Target, a CHRD domain-containing protein from Bacillales: MSTFKATLRGSHEVPPVRTNATGNAKFHYHKERRQLKFELTVCNISRVTQADIHLGRSGENGPVVAVLFGPSKFGITVKRGVVSGVLRACDLVGPLRGKTIYDLVCQIREGNTYVNVHTVRHPDGAIRGQIRRCK

Starting binder, a 63-residue minibinder: RASPNKGRKLILELEDLDDKFPPITLKVEFDSETGKLKPNKAKGSKATELIREYAEEFKEMIE

In silico complex, binder last:
């Protein structure tokens, strides 16, 4: 109940992106600490400019609500990269600005969030995955 | 800090986009709290240039 995941693929973008890049994200909700811990892994991706969480269901594009990495002007090119950190209420932007991590987790539980990774070539997103409960 | 990158740890196998085959791949770690990149130097001029370029990029990102 406190753990979520996303599988990021170019085919999950709207519209779909043809790419060999892949990724996965893991989230751990610490309710008492009001924190969402995360780890994002990306592979075979060129010039990553930002990684973030958006509101949106599968097949929809929506606004950024939290930034996981970036922005990077030049972009980071990796065979494999892992970014980890913690989101707190102060990290929330867009429609969730001023809200709590609980509010973000409510959106995750409703199936209304996705992880997106932006690149120079694909500024609207190169790989994307819906955030879902692990069990 | 105002940067969304605050409190981030990165473990990266960086690739050099400007190289011909075979490409250089360099493993680095970055801690956004300290601004430290490991390693901050490498053997060979190509690897050293790659580290220097990414060190500047990461420094700007935590601003």
């Amino acid at each position: 109940m406190s753990t979520f995941k996303a599988t990021l693929r170019g085919s999950h973008e709207v519209p779909p992106v043809r790419t060999n890049a892949t990724g996965n994200a893991k989230f751990h909700y610490h309710k008492e600490r009001r924190q969402l811990k995360f780890e994002l892994t990306v592979c075979n991706i060129s010039r990553v400019t930002q990684a973030d969480i958006h509101l949106g269901r599968s097949g929809e594009n929506g606004p950024v609500v939290a930034v996981l990495f970036g922005p990077s002007k030049f972009g980071i090119t990796v065979k494999r990269g892992v970014v980890s950190g913690v989101l707190r209420a102060c990290d929330l932007v867009g429609p969730l600005r001023g809200k709590t991590i609980y509010d973000l987790v409510c959106q995750i539980r409703e199936g209304n969030t996705y992880v997106n990774v932006h690149t120079v070539r694909h500024p609207d997103g190169a790989i994307r995955g819906q955030i879902r409960r692990c069990k | 800090r105002a940067s969304p990158n605050k409190g981030r740890k990165l473990i990266l196998e960086l690739e050099d986009l400007d190289d011909k085959f075979p490409p250089i791949t360099l493993k680095v770690e970055f801690d956004s709290e300290t601004g430290k990149l490991k390693p901050n130097k490498a053997k060979g001029s190509k690897a050293t240039e790659l580290i220097r370029e990414y060190a500047e990029e990461f420094k700007e990102m935590i601003e």

The site lay mainly along target residues 67 to 87, where a loop from Gly70 to Gly75 joined two stretches of strand. The binder's first strand paired with the target's backbone between Thr77 and Ser84. Its N-terminal loop reached target Val67 and Leu68, and its helix lay against Phe69 through Thr77. All structures and binding effects here were computed, not measured in a laboratory.

## Candidate 1: E15Q and M61N

Binder Glu15, in the strand, shared a backbone hydrogen bond with target Thr77 and touched Val78 and Lys79. Met61, in the helix, rested against target Phe69 and Ser72. For binding, the pair was predicted to be detrimental. No reliable pose emerged, and the lost charge could not be separated from the lost hydrophobic side chain.

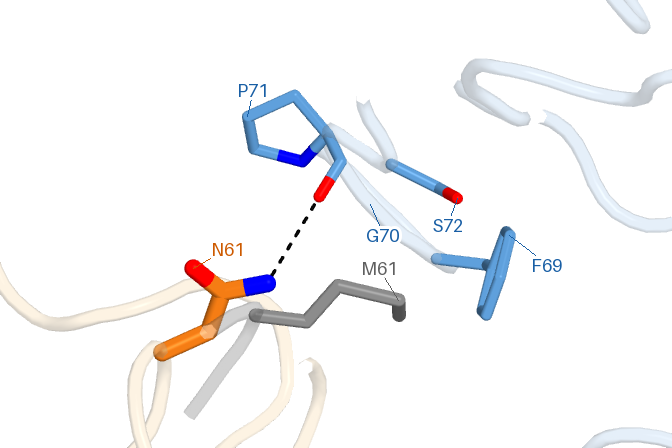
M61N near target Phe69, Gly70, Pro71 and Ser72, with the old side chain gray, the new one orange and target residues blue. These views use one predicted model apiece and draw its polar contacts as dashes; a bond that most other predictions lack is treated as absent in the text.

## Candidate 2: M61Q

Here Met61, the helix's contact with target Phe69 and Ser72, changed alone. The variant was predicted to rank below the current lead, still the starting binder. Gln61 hydrogen-bonded to the backbone of target Pro71 but left Phe69, and Glu15 lost its bond to Thr77. A polar amide was probably a poor substitute for methionine beside an aromatic ring.

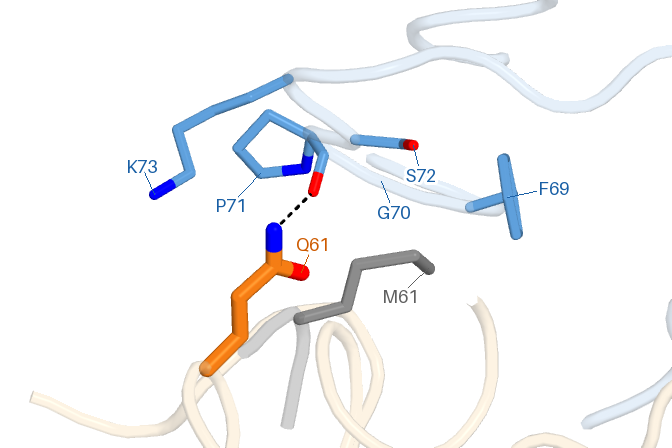
M61Q beside target residues Phe69 through Lys73.

## Candidate 3: E57D

Glu57, in the binder's helix, hydrogen-bonded to target Ser72 and the backbone of Lys73 and Phe74. Shortening it improved predicted binding, and E57D was carried forward. Asp57 kept those bonds and also nestled against Ser72 and Phe74. Binder Met61 traded Ser72 for Gly70 and Pro71, while Arg8 gained a bond to the backbone of target Val86. The shorter acid probably let the helix sit more snugly against the loop.

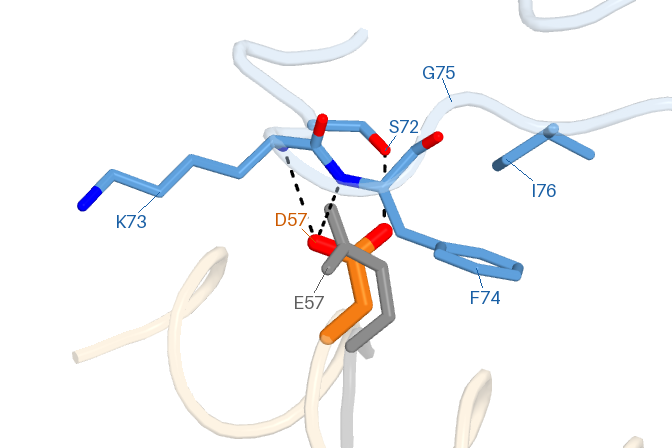
E57D beside target residues Ser72 through Ile76.

## Candidate 4: E13D and E15N

Binder Glu13 paired its backbone with target Lys79 and Arg80 and leaned on Arg80, while Glu15 continued the pairing at Thr77. The double variant was expected to bind far more weakly than the current lead. It had no dependable pose, so contacts could not show which change mattered.

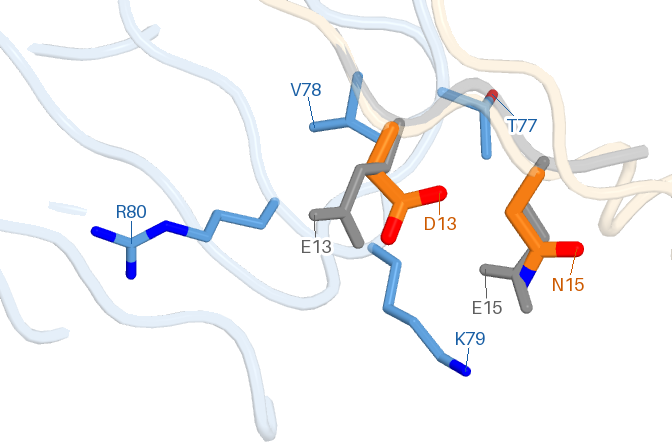
E13D and E15N with target Thr77, Val78, Lys79 and Arg80.

## Candidate 5: E15N and D16E

Binder Glu15 met target Thr77, Val78 and Lys79, whereas its strand neighbor Asp16 had no stable contact. Together, the changes were expected to weaken binding. Asn15 retained only Lys79, and Glu16 made no lasting contact. The end of the strand pairing appeared to loosen, though either change could have been responsible.

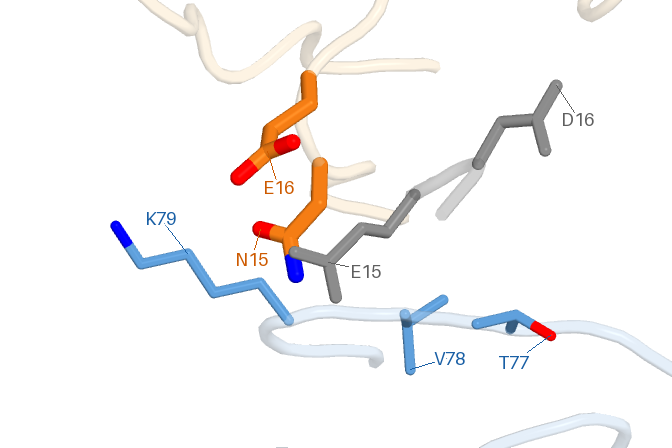
E15N and D16E with target Thr77, Val78 and Lys79.

## Candidate 6: R8A and E15D

Arg8, in the binder's N-terminal loop, lay against target Phe38 and Val83 and hydrogen-bonded to the backbone of Val67, Leu68 and Val86. Glu15 paired with Thr77. The combination was predicted to be severely detrimental, with no convincing pose. Alanine cannot supply arginine's reach or side-chain hydrogen bonds, a plausible cause, but E15D may have contributed.

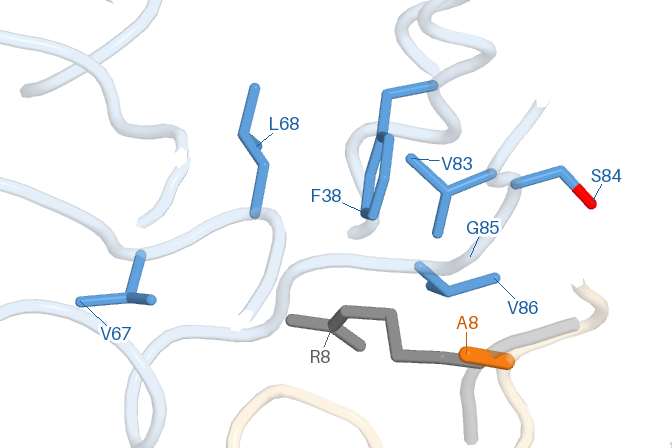
R8A with target Phe38, Val67, Leu68 and Val83 through Val86.

## Candidate 7: E13D

Binder Glu13, paired with target Lys79 and Arg80, was now shortened alone. The variant was predicted to rank alongside the current lead and was not kept. Asp13 preserved the backbone bonds but no longer leaned on Arg80, so that contact seemed dispensable. This pointed to E15N, alone or in combination, as the trouble in candidate 4.

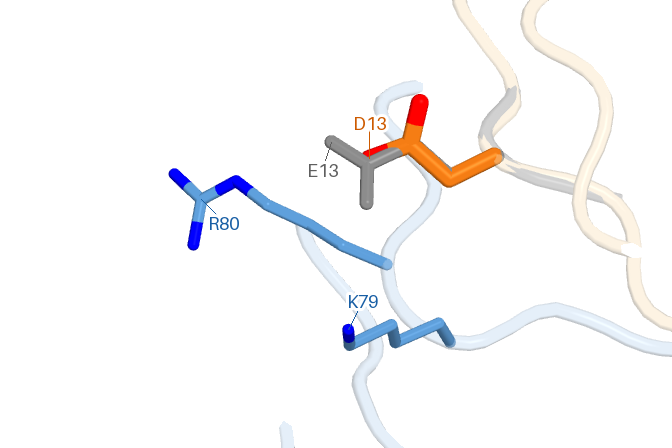
E13D beside target Lys79 and Arg80.

## Candidate 8: E13S

The same glutamate, opposite target Lys79 and Arg80, became a small, uncharged serine. This greatly impaired predicted binding and left the pose uncertain. Since aspartate was tolerated, negative charge near these basic residues probably mattered more than length.

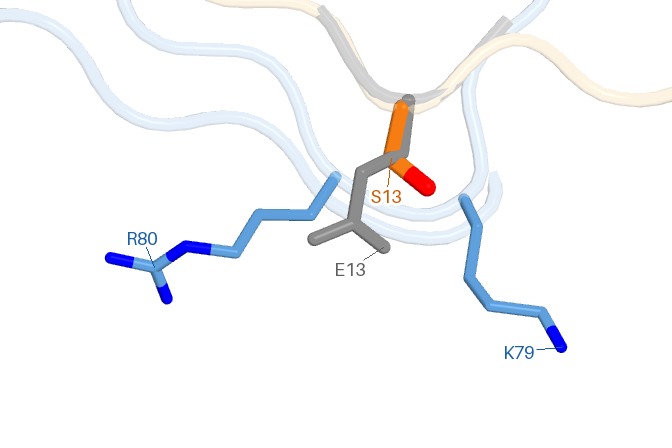
E13S beside target Lys79 and Arg80.

## Candidate 9: I11K

Ile11, in the binder's strand, met target Val82 through backbone hydrogen bonding. The lysine variant was expected to bind on par with the current lead and was not adopted at this stage. Lys11 kept the pairing, which presumably depended little on the side chain.

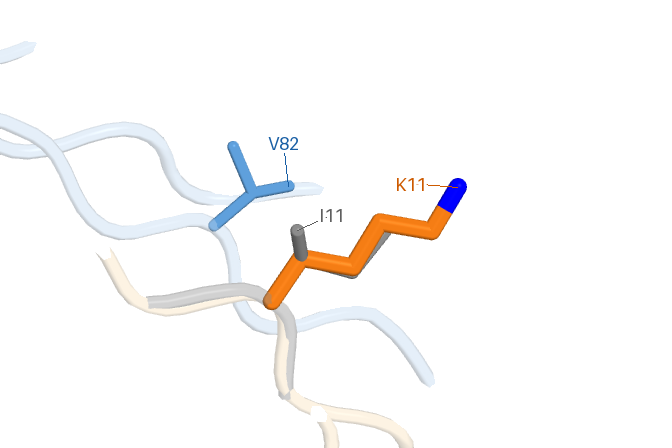
I11K beside target Val82.

## Candidate 10: R8F and K9E

Binder Arg8 bridged target Phe38, Val83 and nearby backbone groups, and Lys9 paired with the backbone of Ser84. The changes were expected to weaken binding sharply, and no trustworthy pose was found. Phenylalanine offers bulk without arginine's hydrogen bond donors, but the charge reversal at position 9 was an equally open explanation.

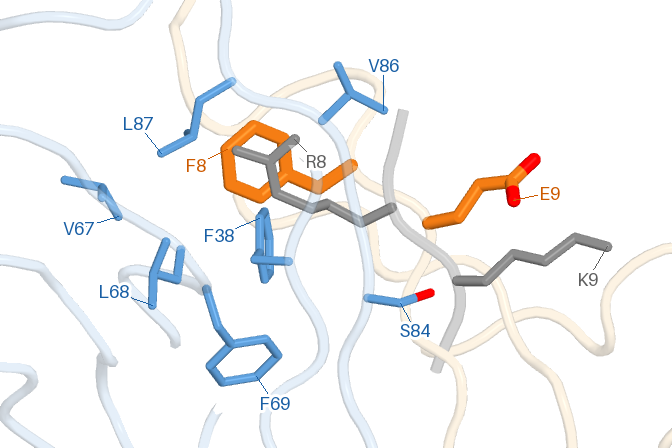
R8F and K9E with target Phe38, Val67, Leu68, Phe69, Ser84, Val86 and Leu87.

## Candidate 11: D16E

Asp16, in the binder's strand, had no persistent target contact. Lengthening it was predicted to be detrimental. Glu16 also stayed clear of the target, yet Glu15 lost its bond to target Thr77 and Arg8 its bond to Val86. The effect was probably indirect, and it meant that candidate 5's decline could not be assigned to E15N.

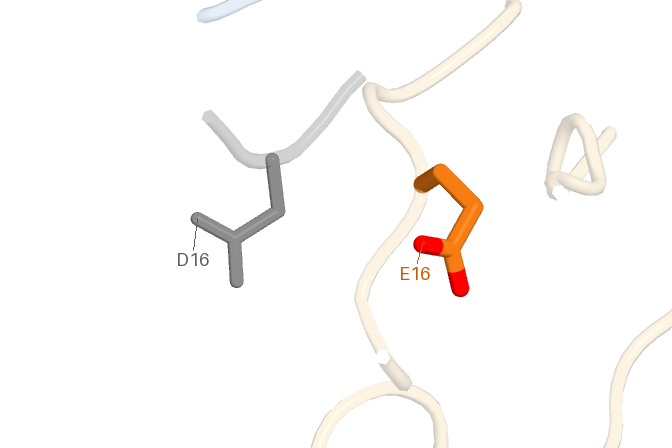
D16E, with the old binder laid onto the new pose and no target residue close enough to draw.

## Candidate 12: E53A

Glu53, in the binder's helix, touched target Phe74. With alanine there, the binder was predicted to rank level with the current lead, which stayed unchanged. Ala53 still reached the ring, suggesting that the carbons near the backbone were enough and the charge unnecessary.

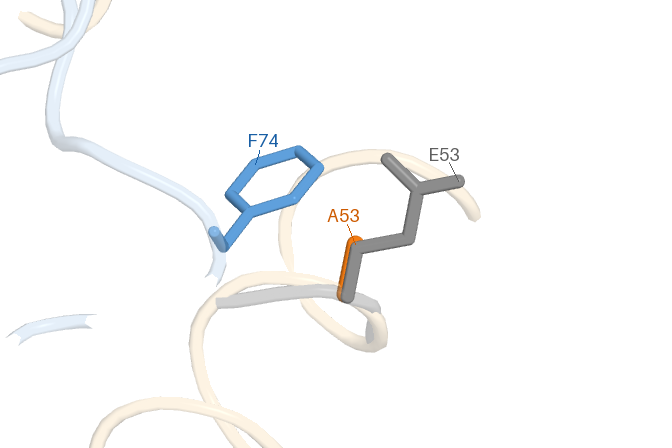
E53A beside target Phe74.

## Candidate 13: E53D and Y54L

Binder Glu53 touched target Phe74, while Tyr54 lay against Phe74 and Ile76 and hydrogen-bonded to the backbone of Thr77. Introduced together, the changes impaired predicted binding. Leu54 kept only Ile76, and both Asp53 and Asp57 lost contact with Phe74. Glu15 also lost its bond to Thr77. Uncovering Phe74 and removing the tyrosine hydroxyl were likely costs, though neither change was isolated.

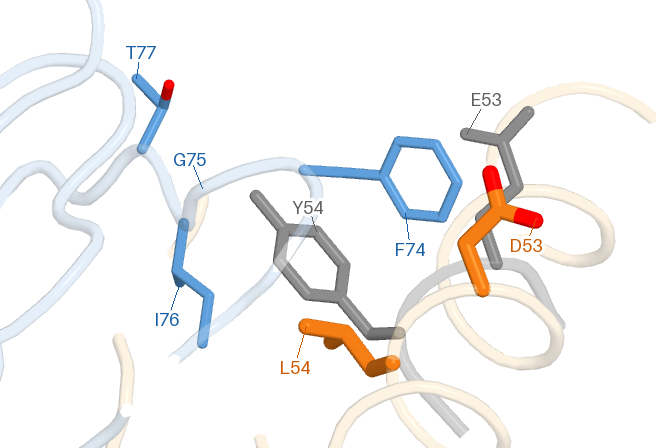
Y54L and E53D with target Phe74, Gly75, Ile76 and Thr77.

## Candidate 14: L10V and E53D

Leu10, in the binder's strand, sat against target Phe69 and Val83, and Glu53 against Phe74. The variant was expected to bind more weakly than the current lead. Val10 kept both partners, while Asp53 again lost Phe74. Aspartate may bring its charge too close to the backbone to offer the nonpolar surface that glutamate and alanine did, but the smaller valine could also have cost something.

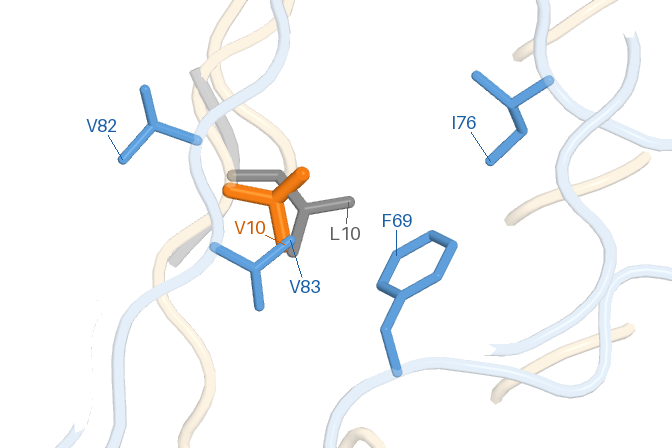
L10V with target Phe69, Ile76, Val82 and Val83.

## Candidate 15: G7M

Gly7, in the binder's N-terminal loop, only grazed target Ser84, Gly85 and Val86. Methionine was expected to weaken binding greatly. Met7 merely brushed Ser84 and Gly85, while binder Pro4 lost target Val67 and Asn5 lost Gly70. Glycine probably permitted a backbone shape that held this loop against the target.

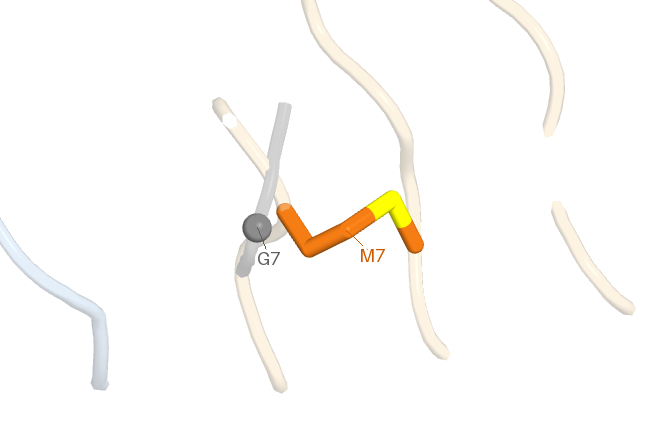
G7M, with no target residue close enough to draw.

## Candidate 16: K9N and F58M

Binder Lys9 paired with the backbone of target Ser84, and Phe58, in the helix, rested on Ile76. The combination was predicted to be strongly detrimental and gave no credible pose. Asparagine favors strands less than lysine does, and methionine lacks a rigid ring, so either could have unsettled the interface.

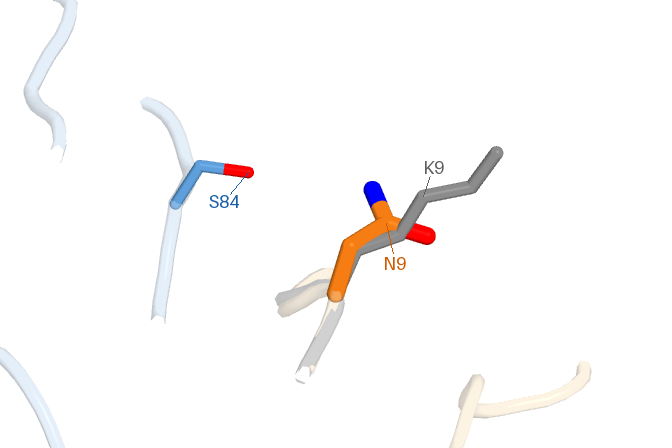
K9N beside target Ser84.

## Candidate 17: I11K and S32G

Binder Ile11 paired with target Val82, while Ser32 sat in a loop without regular target contact. The variant was predicted to rank above the current lead, and both changes were carried forward. Lys11 kept the pairing and Gly32 made no stable contact, but Arg8 now also touched target Leu68, and Leu50 reached Phe74. Because I11K alone had been neutral, the gain probably came from S32G or the combination, by a route the contacts did not reveal.

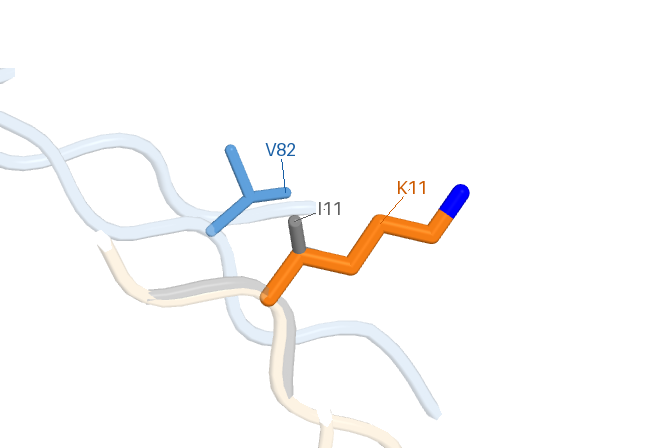
I11K beside target Val82.

## Candidate 18: E13R

Binder Glu13, still paired with target Lys79 and Arg80, had its charge reversed. This severely impaired predicted binding. Arg13 paired with target Val82 instead, suggesting a slipped strand, while Glu15 lost Lys79 and Leu50 lost Phe74. Repulsion from the basic target residues would fit the aspartate and serine results.

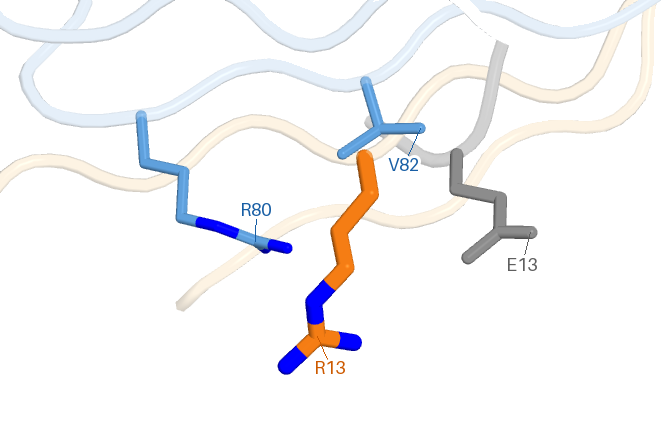
E13R with target Arg80 and Val82, the old binder laid onto the new pose.

## The resulting design

The best design was candidate 17, carrying I11K, S32G and E57D: RASPNKGRKLKLELEDLDDKFPPITLKVEFDGETGKLKPNKAKGSKATELIREYAEDFKEMIE

It was predicted to bind far better than the starting binder. Its confidently modelled interface also included a salt bridge from binder Glu60 to target Lys73.

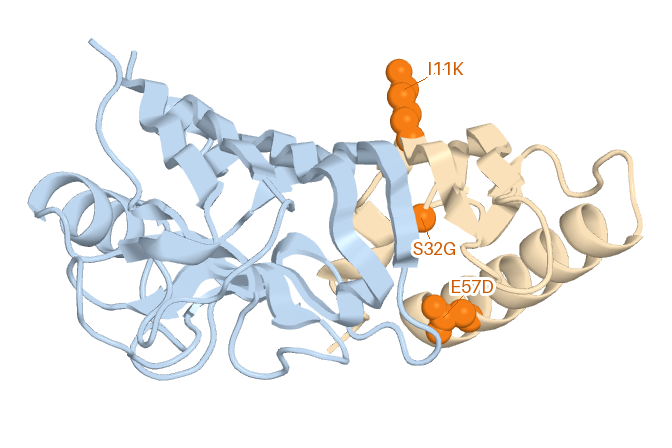
The whole final complex, with the target pale blue, the binder pale orange and side chains that differ from the start as orange spheres.

## What the target wants

The predictions favored a binder strand paired with target Thr77 through Ser84, with an acid at position 13 facing Lys79 and Arg80. Serine and arginine there fared very badly, whereas position 11 accepted isoleucine or lysine. In the helix, they favored aspartate at 57 against the Ser72 to Phe74 loop, methionine over a polar amide at 61 beside Phe69, and glutamate or alanine at 53 against Phe74.

Binder Arg8, Lys9, Leu10, Glu15, Tyr54 and Phe58 also looked worth keeping, although each was changed only alongside another residue. Arg8 supplied hydrogen bonds to the target's backbone, while Leu10, Tyr54 and Phe58 covered the hydrophobic Phe69, Phe74, Ile76 and Val83. Finally, the predictions favored leaving Gly7 and Asp16 alone, since larger residues there disturbed contacts elsewhere despite having little or none of their own.